Researcher: The most distinctive residue at this site is a serine on the target, the one that in carrier proteins typically holds the phosphopantetheine arm. The target is a carrier domain-containing protein from Brevibacillus, and the binder is a nanobody. Both are numbered sequentially along the chain, not by an antibody scheme.
Target sequence: MGTTNSADYGLVIKNDLAEIIKSHYGQEVDPASISNDLDIIKQYNLDSIVIMELLVTIEKRFDIQIEDDELSSELVRTIHTVVTYIQSKKR
Starting nanobody: QVQLQESGGGLVQPGGSLRLSCAASGSISSIDLVGWYRQAPGKQREPVAISVRPSITVYAEPVKGRFTISRDNAQNKVYLQMNSLKPEDTAVYYCWLKDMSTMEDSWGQGTQVTVSS

A model of the two together, with the target as the first chain:
Amino acid sequence: MGTTNSADYGLVIKNDLAEIIKSHYGQEVDPASISNDLDIIKQYNLDSIVIMELLVTIEKRFDIQIEDDELSSELVRTIHTVVTYIQSKKR
Amino acid sequence: QVQLQESGGGLVQPGGSLRLSCAASGSISSIDLVGWYRQAPGKQREPVAISVRPSITVYAEPVKGRFTISRDNAQNKVYLQMNSLKPEDTAVYYCWLKDMSTMEDSWGQGTQVTVSS
Repeated sequence: MGTTNSADYGLVIKNDLAEIIKSHYGQEVDPASISNDLDIIKQYNLDSIVIMELLVTIEKRFDIQIEDDELSSELVRTIHTVVTYIQSKKR
Repeated sequence: QVQLQESGGGLVQPGGSLRLSCAASGSISSIDLVGWYRQAPGKQREPVAISVRPSITVYAEPVKGRFTISRDNAQNKVYLQMNSLKPEDTAVYYCWLKDMSTMEDSWGQGTQVTVSS
């Protein structure tokens, strides 16, 4: 299985987000229900700790380095934003 | 699979302090994410503090300035120093880590902290 395009990246991120929410908040989330344009920070009341875990998860999942000065909640506000950022780092 | 065991919980009066300890069964030196969560009766589990890369710690807002997370990688331990404790800090505290090479979470069984006059 290869993750080589924006749709594949989005699905991987949705699955990771759902697992993080389950692990940290005990809340079940169906990854398929997560729209790419949904404000996931507001929808799931993500705090700074969970946001940081998501950022590190993305970093490792996609083999990219997020500079400390780029670590911001805005990177993960929507699935679309995350995918766009990952694509910019893969070039 | 890393196993985690918490200790140091107990009953303490408001304003008091406790130090929680978490012993890991394997090396944590390569583990990017270690942390503490808590769950009060009738509430969802919530994150308390995490250590991300040795240079970054993040705290939940209610505990900021009162709690300090630290690691001892040589002894494979994670600590939570809890000062100025309040009744609302009463919860079971869980040690947690995520091995990013396997994407596996490890959770301890929890240690009870009760803050009551």
That serine is Ser48. What kind of evidence do we have?

Modeller: Only computation: the structures and the binding effects are all model output, not laboratory results. Whether any of these designs binds in reality is unknown.

Researcher: The first step is Val52Leu, in CDR2. What does a longer aliphatic side chain do there?

Modeller: Predicted affinity stays about the same, so the running best keeps Val52. Val52 rests against the target's Met52, while Leu52 rests against the target's Val56 instead. One hydrophobic contact replaces another, which may be why little changes.

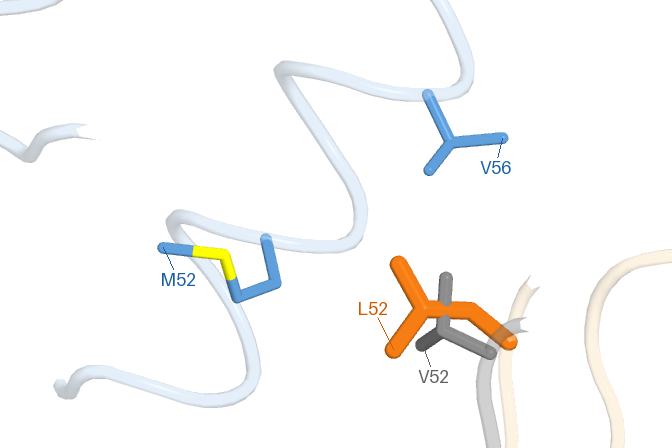
Val52Leu beside target residues Met52 and Val56, with the old side chain in gray, the new one in orange and the target in blue. Here and below, any dashes link polar atoms that lie close in one sampled model; some don't hold up in repeat predictions, and the text doesn't count them.

Researcher: Next is Ile50Val + Met100Leu, one substitution in CDR2 and one in CDR3. How does the pair compare?

Modeller: It is predicted to bind about as well as the running best, which stays as it is. Val50 keeps the contact with the target's Ile49 but loses Met52. Leu100 still covers Val56, Thr57 and Lys60, as Met100 does, though neighbouring Met103 loses its contact with Lys60. Most of the hydrophobic contact survives, which probably explains the tie.

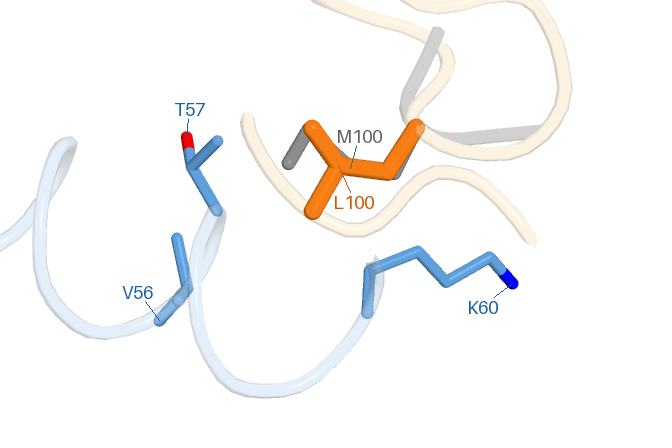
Met100Leu beside target residues Val56, Thr57 and Lys60.

Researcher: Then Leu33Ile + Ser101Asp, in CDR1 and CDR3. What happens?

Modeller: The modelled interface improves, and both substitutions enter the running best. Ile33 touches the target's Glu53 and Val56, just as Leu33 does. Ser101 has no lasting contact with the target, whereas Asp101 forms a salt bridge with Lys60. That new pairing of opposite charges is a plausible source of the gain, but the two changes are not tested apart.

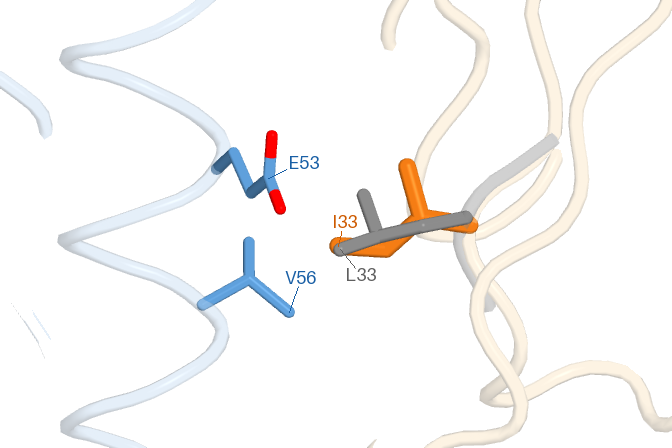
Leu33Ile beside target residues Glu53 and Val56.

Researcher: Now Arg53Ile + Trp96Ser, in CDR2 and CDR3. What do those residues do beforehand, and what follows?

Modeller: This pair is expected to reduce affinity by a large margin, so it is dropped. Arg53 forms salt bridges with the target's Glu59 and Asp68 and hydrogen-bonds to the backbone of Ile66. Trp96 lies against His24 and Glu53. Neither replacement can be placed reliably in the model. Isoleucine has no charge to offer and serine no aromatic surface, but the step cannot say which loss matters more.

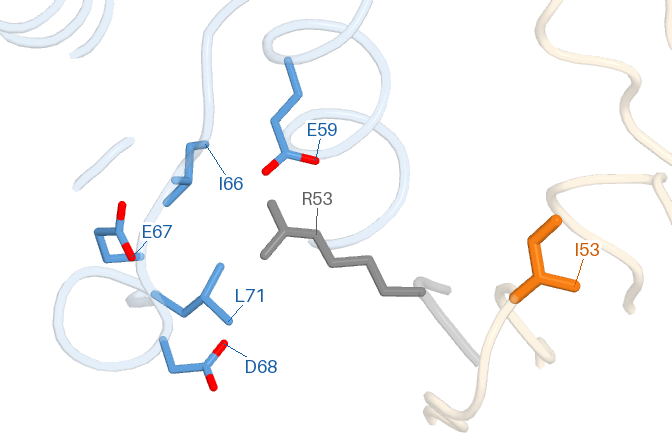
Arg53Ile beside target residues Glu59, Ile66, Glu67, Asp68 and Leu71.

Researcher: Met103Phe comes alone, in CDR3. Does the aromatic ring change anything?

Modeller: Yes, it is a better predicted binder, and Phe103 joins the running best. Met103 touches the target's Thr57 and Lys60; Phe103 keeps both and adds Arg61. The added contact with Arg61 may account for the gain.

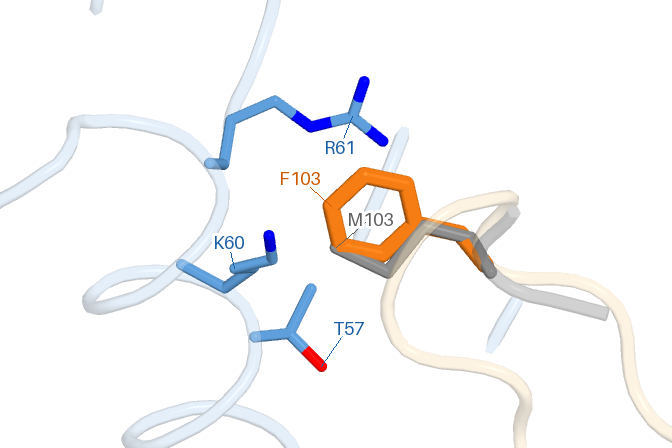
Met103Phe beside target residues Thr57, Lys60 and Arg61.

Researcher: The next step returns to two earlier positions with Arg53Asn + Trp96Glu. How do these side chains fare?

Modeller: Binding is predicted to weaken greatly, and the running best stands. Asn53 holds no lasting contact, so the salt bridges to Glu59 and Asp68 go. Glu96 sits near the target's Glu53, where like charges should repel. Contacts from Val52 to the target's Met52 and from Trp107 to His24 also disappear, while Lys98 gains a hydrogen bond to Thr57. Again, the two substitutions cannot be separated.

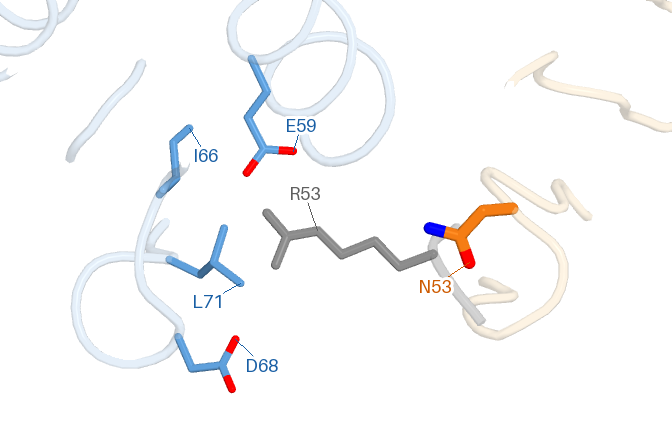
Arg53Asn beside target residues Glu59, Ile66, Asp68 and Leu71.

Researcher: Val58Trp + Lys98Arg puts a large aromatic in CDR2 and swaps one positive charge for another in CDR3. What is the result?

Modeller: The modelled interface deteriorates badly, so neither is kept. Val58 touches the target's Ser48, Ile49 and Met52; Trp58 keeps only Ile49. Lys98 forms a salt bridge with Glu53, but Arg98 merely grazes Glu19, Ile20 and Thr57. Pro47, Ile50 and Trp96 each lose a contact too. It seems that positive charge at position 98 is not enough if the pairing with Glu53 is lost, although Trp58 may share the blame.

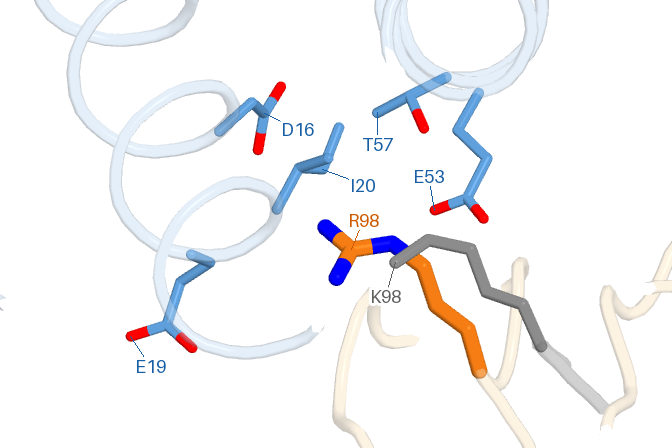
Lys98Arg beside target residues Asp16, Glu19, Ile20, Glu53 and Thr57.

Researcher: Met100Val + Asp105Lys changes two CDR3 positions, one of them reversing a charge. What does that do?

Modeller: There is no clear change in predicted binding, and the running best is retained. Val100 keeps Lys60 but loses the target's Val56. Asp105 hydrogen-bonds to Ser23 yet sits near Glu53, a like charge; Lys105 keeps that hydrogen bond, adds one to His24 and forms a salt bridge with Glu53. Meanwhile Tyr37 loses His24 and Ile33 loses Glu53. Gains and losses may simply offset each other.

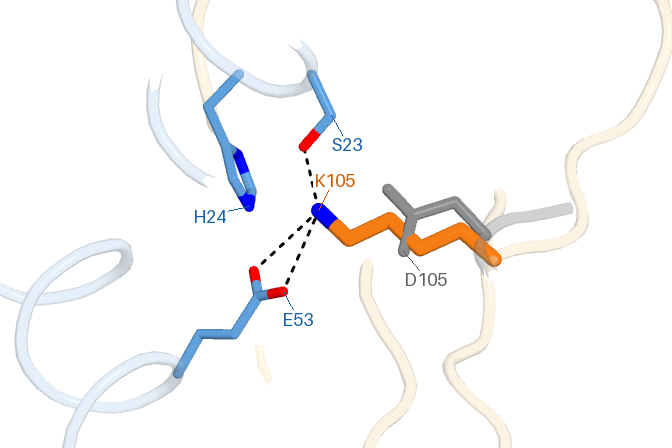
Asp105Lys beside target residues Ser23, His24 and Glu53.

Researcher: Asp101Glu lengthens the acidic side chain in CDR3. Does length matter here?

Modeller: Apparently not: predicted affinity is essentially level, and Asp101 stays. Glu101 makes the same salt bridge with the target's Lys60. The preserved negative charge is the likely reason for the tie.

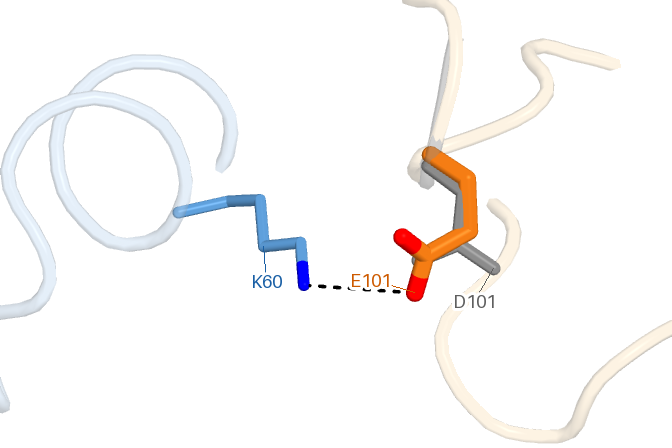
Asp101Glu beside target residue Lys60.

Researcher: Met100Pro + Phe103Thr alters two hydrophobic CDR3 residues together. How does the interface respond?

Modeller: It is a far poorer predicted binder, and both substitutions are left out. Met100 touches the target's Val56 and Lys60, but Pro100 has no steady contact. Phe103 covers Thr57, Lys60 and Arg61, while Thr103 only brushes Arg61. The Asp101 salt bridge with Lys60 is lost as well, though Asp32 forms one in its place. Losing two hydrophobic contacts at once probably hurts, but their shares are unknown.

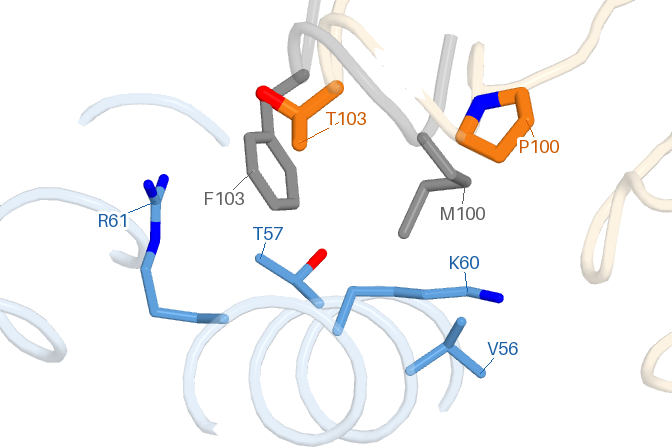
Phe103Thr and Met100Pro beside target residues Val56, Thr57, Lys60 and Arg61.

Researcher: Arg53Phe + Asp105Leu removes a charge from CDR2 and another from CDR3. Where does that land?

Modeller: It ranks level with the running best, which does not change. Phe53 finds no lasting contact, so the salt bridges to Glu59 and Asp68 vanish. Leu105 only skims Ser23 and His24, and Tyr37 loses His24. Removing Asp105's negative charge from beside the target's Glu53 may compensate for what Arg53 gave. Losing Arg53 is therefore not always costly in the model, which makes Trp96 a stronger suspect in the two steps where both changed.

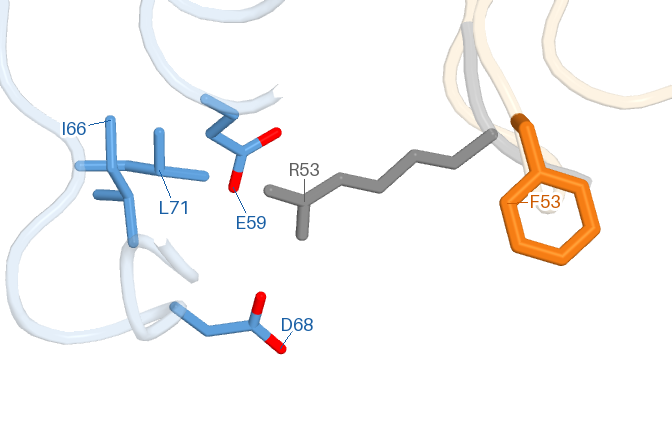
Arg53Phe beside target residues Glu59, Ile66, Asp68 and Leu71.

Researcher: Val58Asp + Asp105Arg puts an acid in CDR2 and a base in CDR3. What is the outcome?

Modeller: This pair is predicted to strengthen binding, and both substitutions are carried forward. Asp58 keeps Ile49 and gains a hydrogen bond to Ser48, but gives up Met52. Arg105 forms salt bridges with the target's Glu19 and Glu53 and still hydrogen-bonds to Ser23. Framework residues Arg45 and Pro47 also reach Tyr25, while Tyr37 loses His24. Lys105 paired with Glu53 alone, so the extra link to Glu19 may help, though Asp58 could contribute.

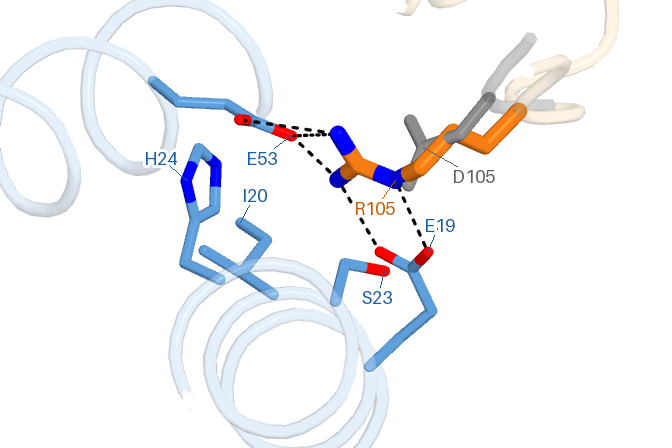
Asp105Arg beside target residues Glu19, Ile20, Ser23, His24 and Glu53.

Researcher: Asp58Met then tests the new CDR2 acid by itself. Is its charge needed?

Modeller: It seems not, since predicted binding holds steady; the running best keeps Asp58. Met58 loses the hydrogen bond to Ser48 and the contact with Ile49, but lies against Ser48 and Met52. Hydrophobic contact may replace the polar one here.

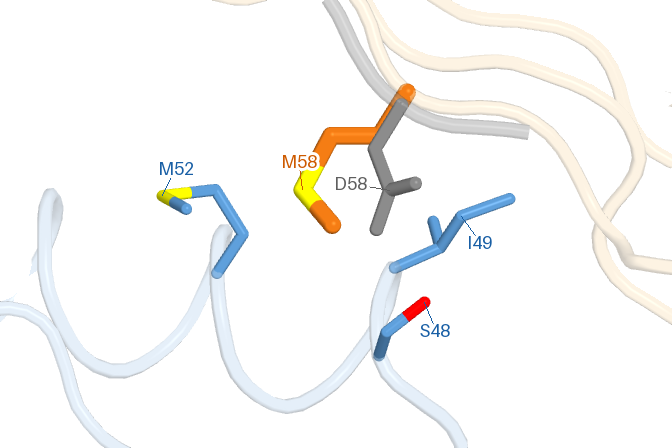
Asp58Met beside target residues Ser48, Ile49 and Met52.

Researcher: Phe103Val trims the CDR3 aromatic. What does the smaller side chain do?

Modeller: The prediction barely moves, and Phe103 remains. Val103 loses Thr57 and Lys60 but still rests on Arg61. Keeping that hydrophobic contact with Arg61 may be enough.

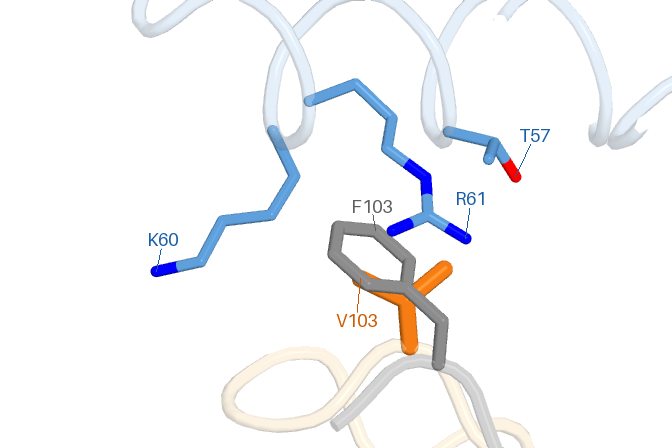
Phe103Val beside target residues Thr57, Lys60 and Arg61.

Researcher: Ile31Pro + Phe103Arg pairs a CDR1 change with a charged residue at 103. How does it compare?

Modeller: It is expected to reduce affinity, so the running best is unchanged. Ile31 has only a glancing contact with Lys60, and Pro31 has none. Arg103 still lies on the target's Arg61, but now with two positive charges close together. That repulsion is a likely cause, though Pro31 is not ruled out.

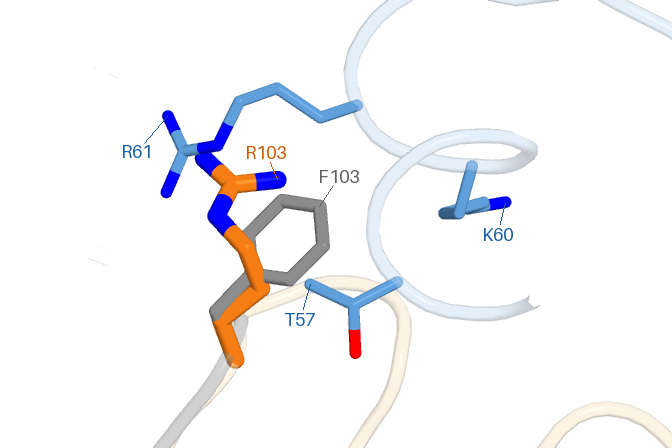
Phe103Arg beside target residues Thr57, Lys60 and Arg61.

Researcher: Ile33Val + Lys98Glu shortens a CDR1 side chain and reverses a CDR3 charge. What follows?

Modeller: Predicted binding drops sharply, and neither substitution is kept. Ile33 sits on the target's Val56, which Val33 only grazes. Lys98 forms a salt bridge with Glu53 and a hydrogen bond to Thr57; Glu98 keeps the hydrogen bond but faces Glu53 with a like charge. Arg105 also loses its salt bridge with Glu19. Repulsion at Glu53 is the likeliest problem, with some doubt because the changes come together.

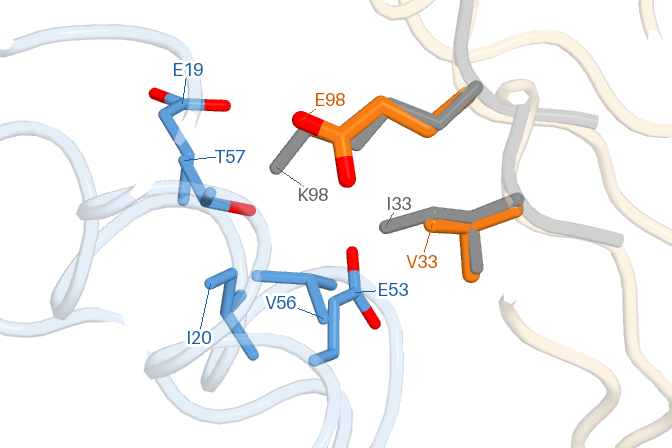
Lys98Glu and Ile33Val beside target residues Glu19, Ile20, Glu53, Val56 and Thr57.

Researcher: Which design stands at the end?

Modeller: The running best from the Val58Asp + Asp105Arg step. It carries Leu33Ile, Ser101Asp, Met103Phe, Val58Asp and Asp105Arg, and is predicted to bind far more strongly than the starting design.
Final nanobody: QVQLQESGGGLVQPGGSLRLSCAASGSISSIDIVGWYRQAPGKQREPVAISVRPSITDYAEPVKGRFTISRDNAQNKVYLQMNSLKPEDTAVYYCWLKDMDTFERSWGQGTQVTVSS

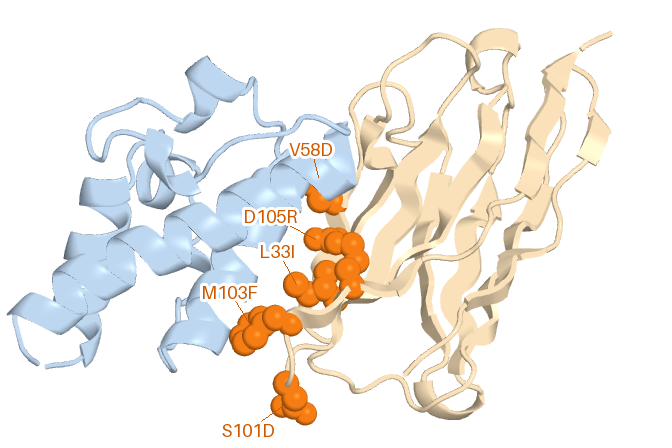
The whole final complex, with the target in pale blue, the binder in pale orange and the side chains that differ from the start as orange spheres.

Researcher: So what does this target want from a binder?

Modeller: The predictions favor matching its charges and covering the hydrophobic surface between them. Around the target's Glu19 and Glu53, they favor Lys98 and Arg105 on the binder. Acids at 96 or 98 are best avoided, and Arg98 looks like a poor stand-in for lysine, though each was tried only alongside another change. At Lys60, an acid at 101 suits, and aspartate and glutamate serve equally well.

Beside Arg61, position 103 favors a hydrophobic side chain, either phenylalanine or valine; threonine and arginine appear in weaker pairs. Position 100 tolerates leucine or valine, while proline is suspect. Trp96 looks valuable against His24 and Glu53, although it was never changed alone. Arg53 pairs well with Glu59 and Asp68, yet its loss can be tolerated in at least one combination.

Near Ser48, Ile49 and Met52, position 58 accepts aspartate or methionine, with tryptophan doubtful. Aliphatic residues at 33, 50 and 52 suit the target's Ile49, Met52 and Val56, and small changes among them seem to matter less than keeping the charges matched.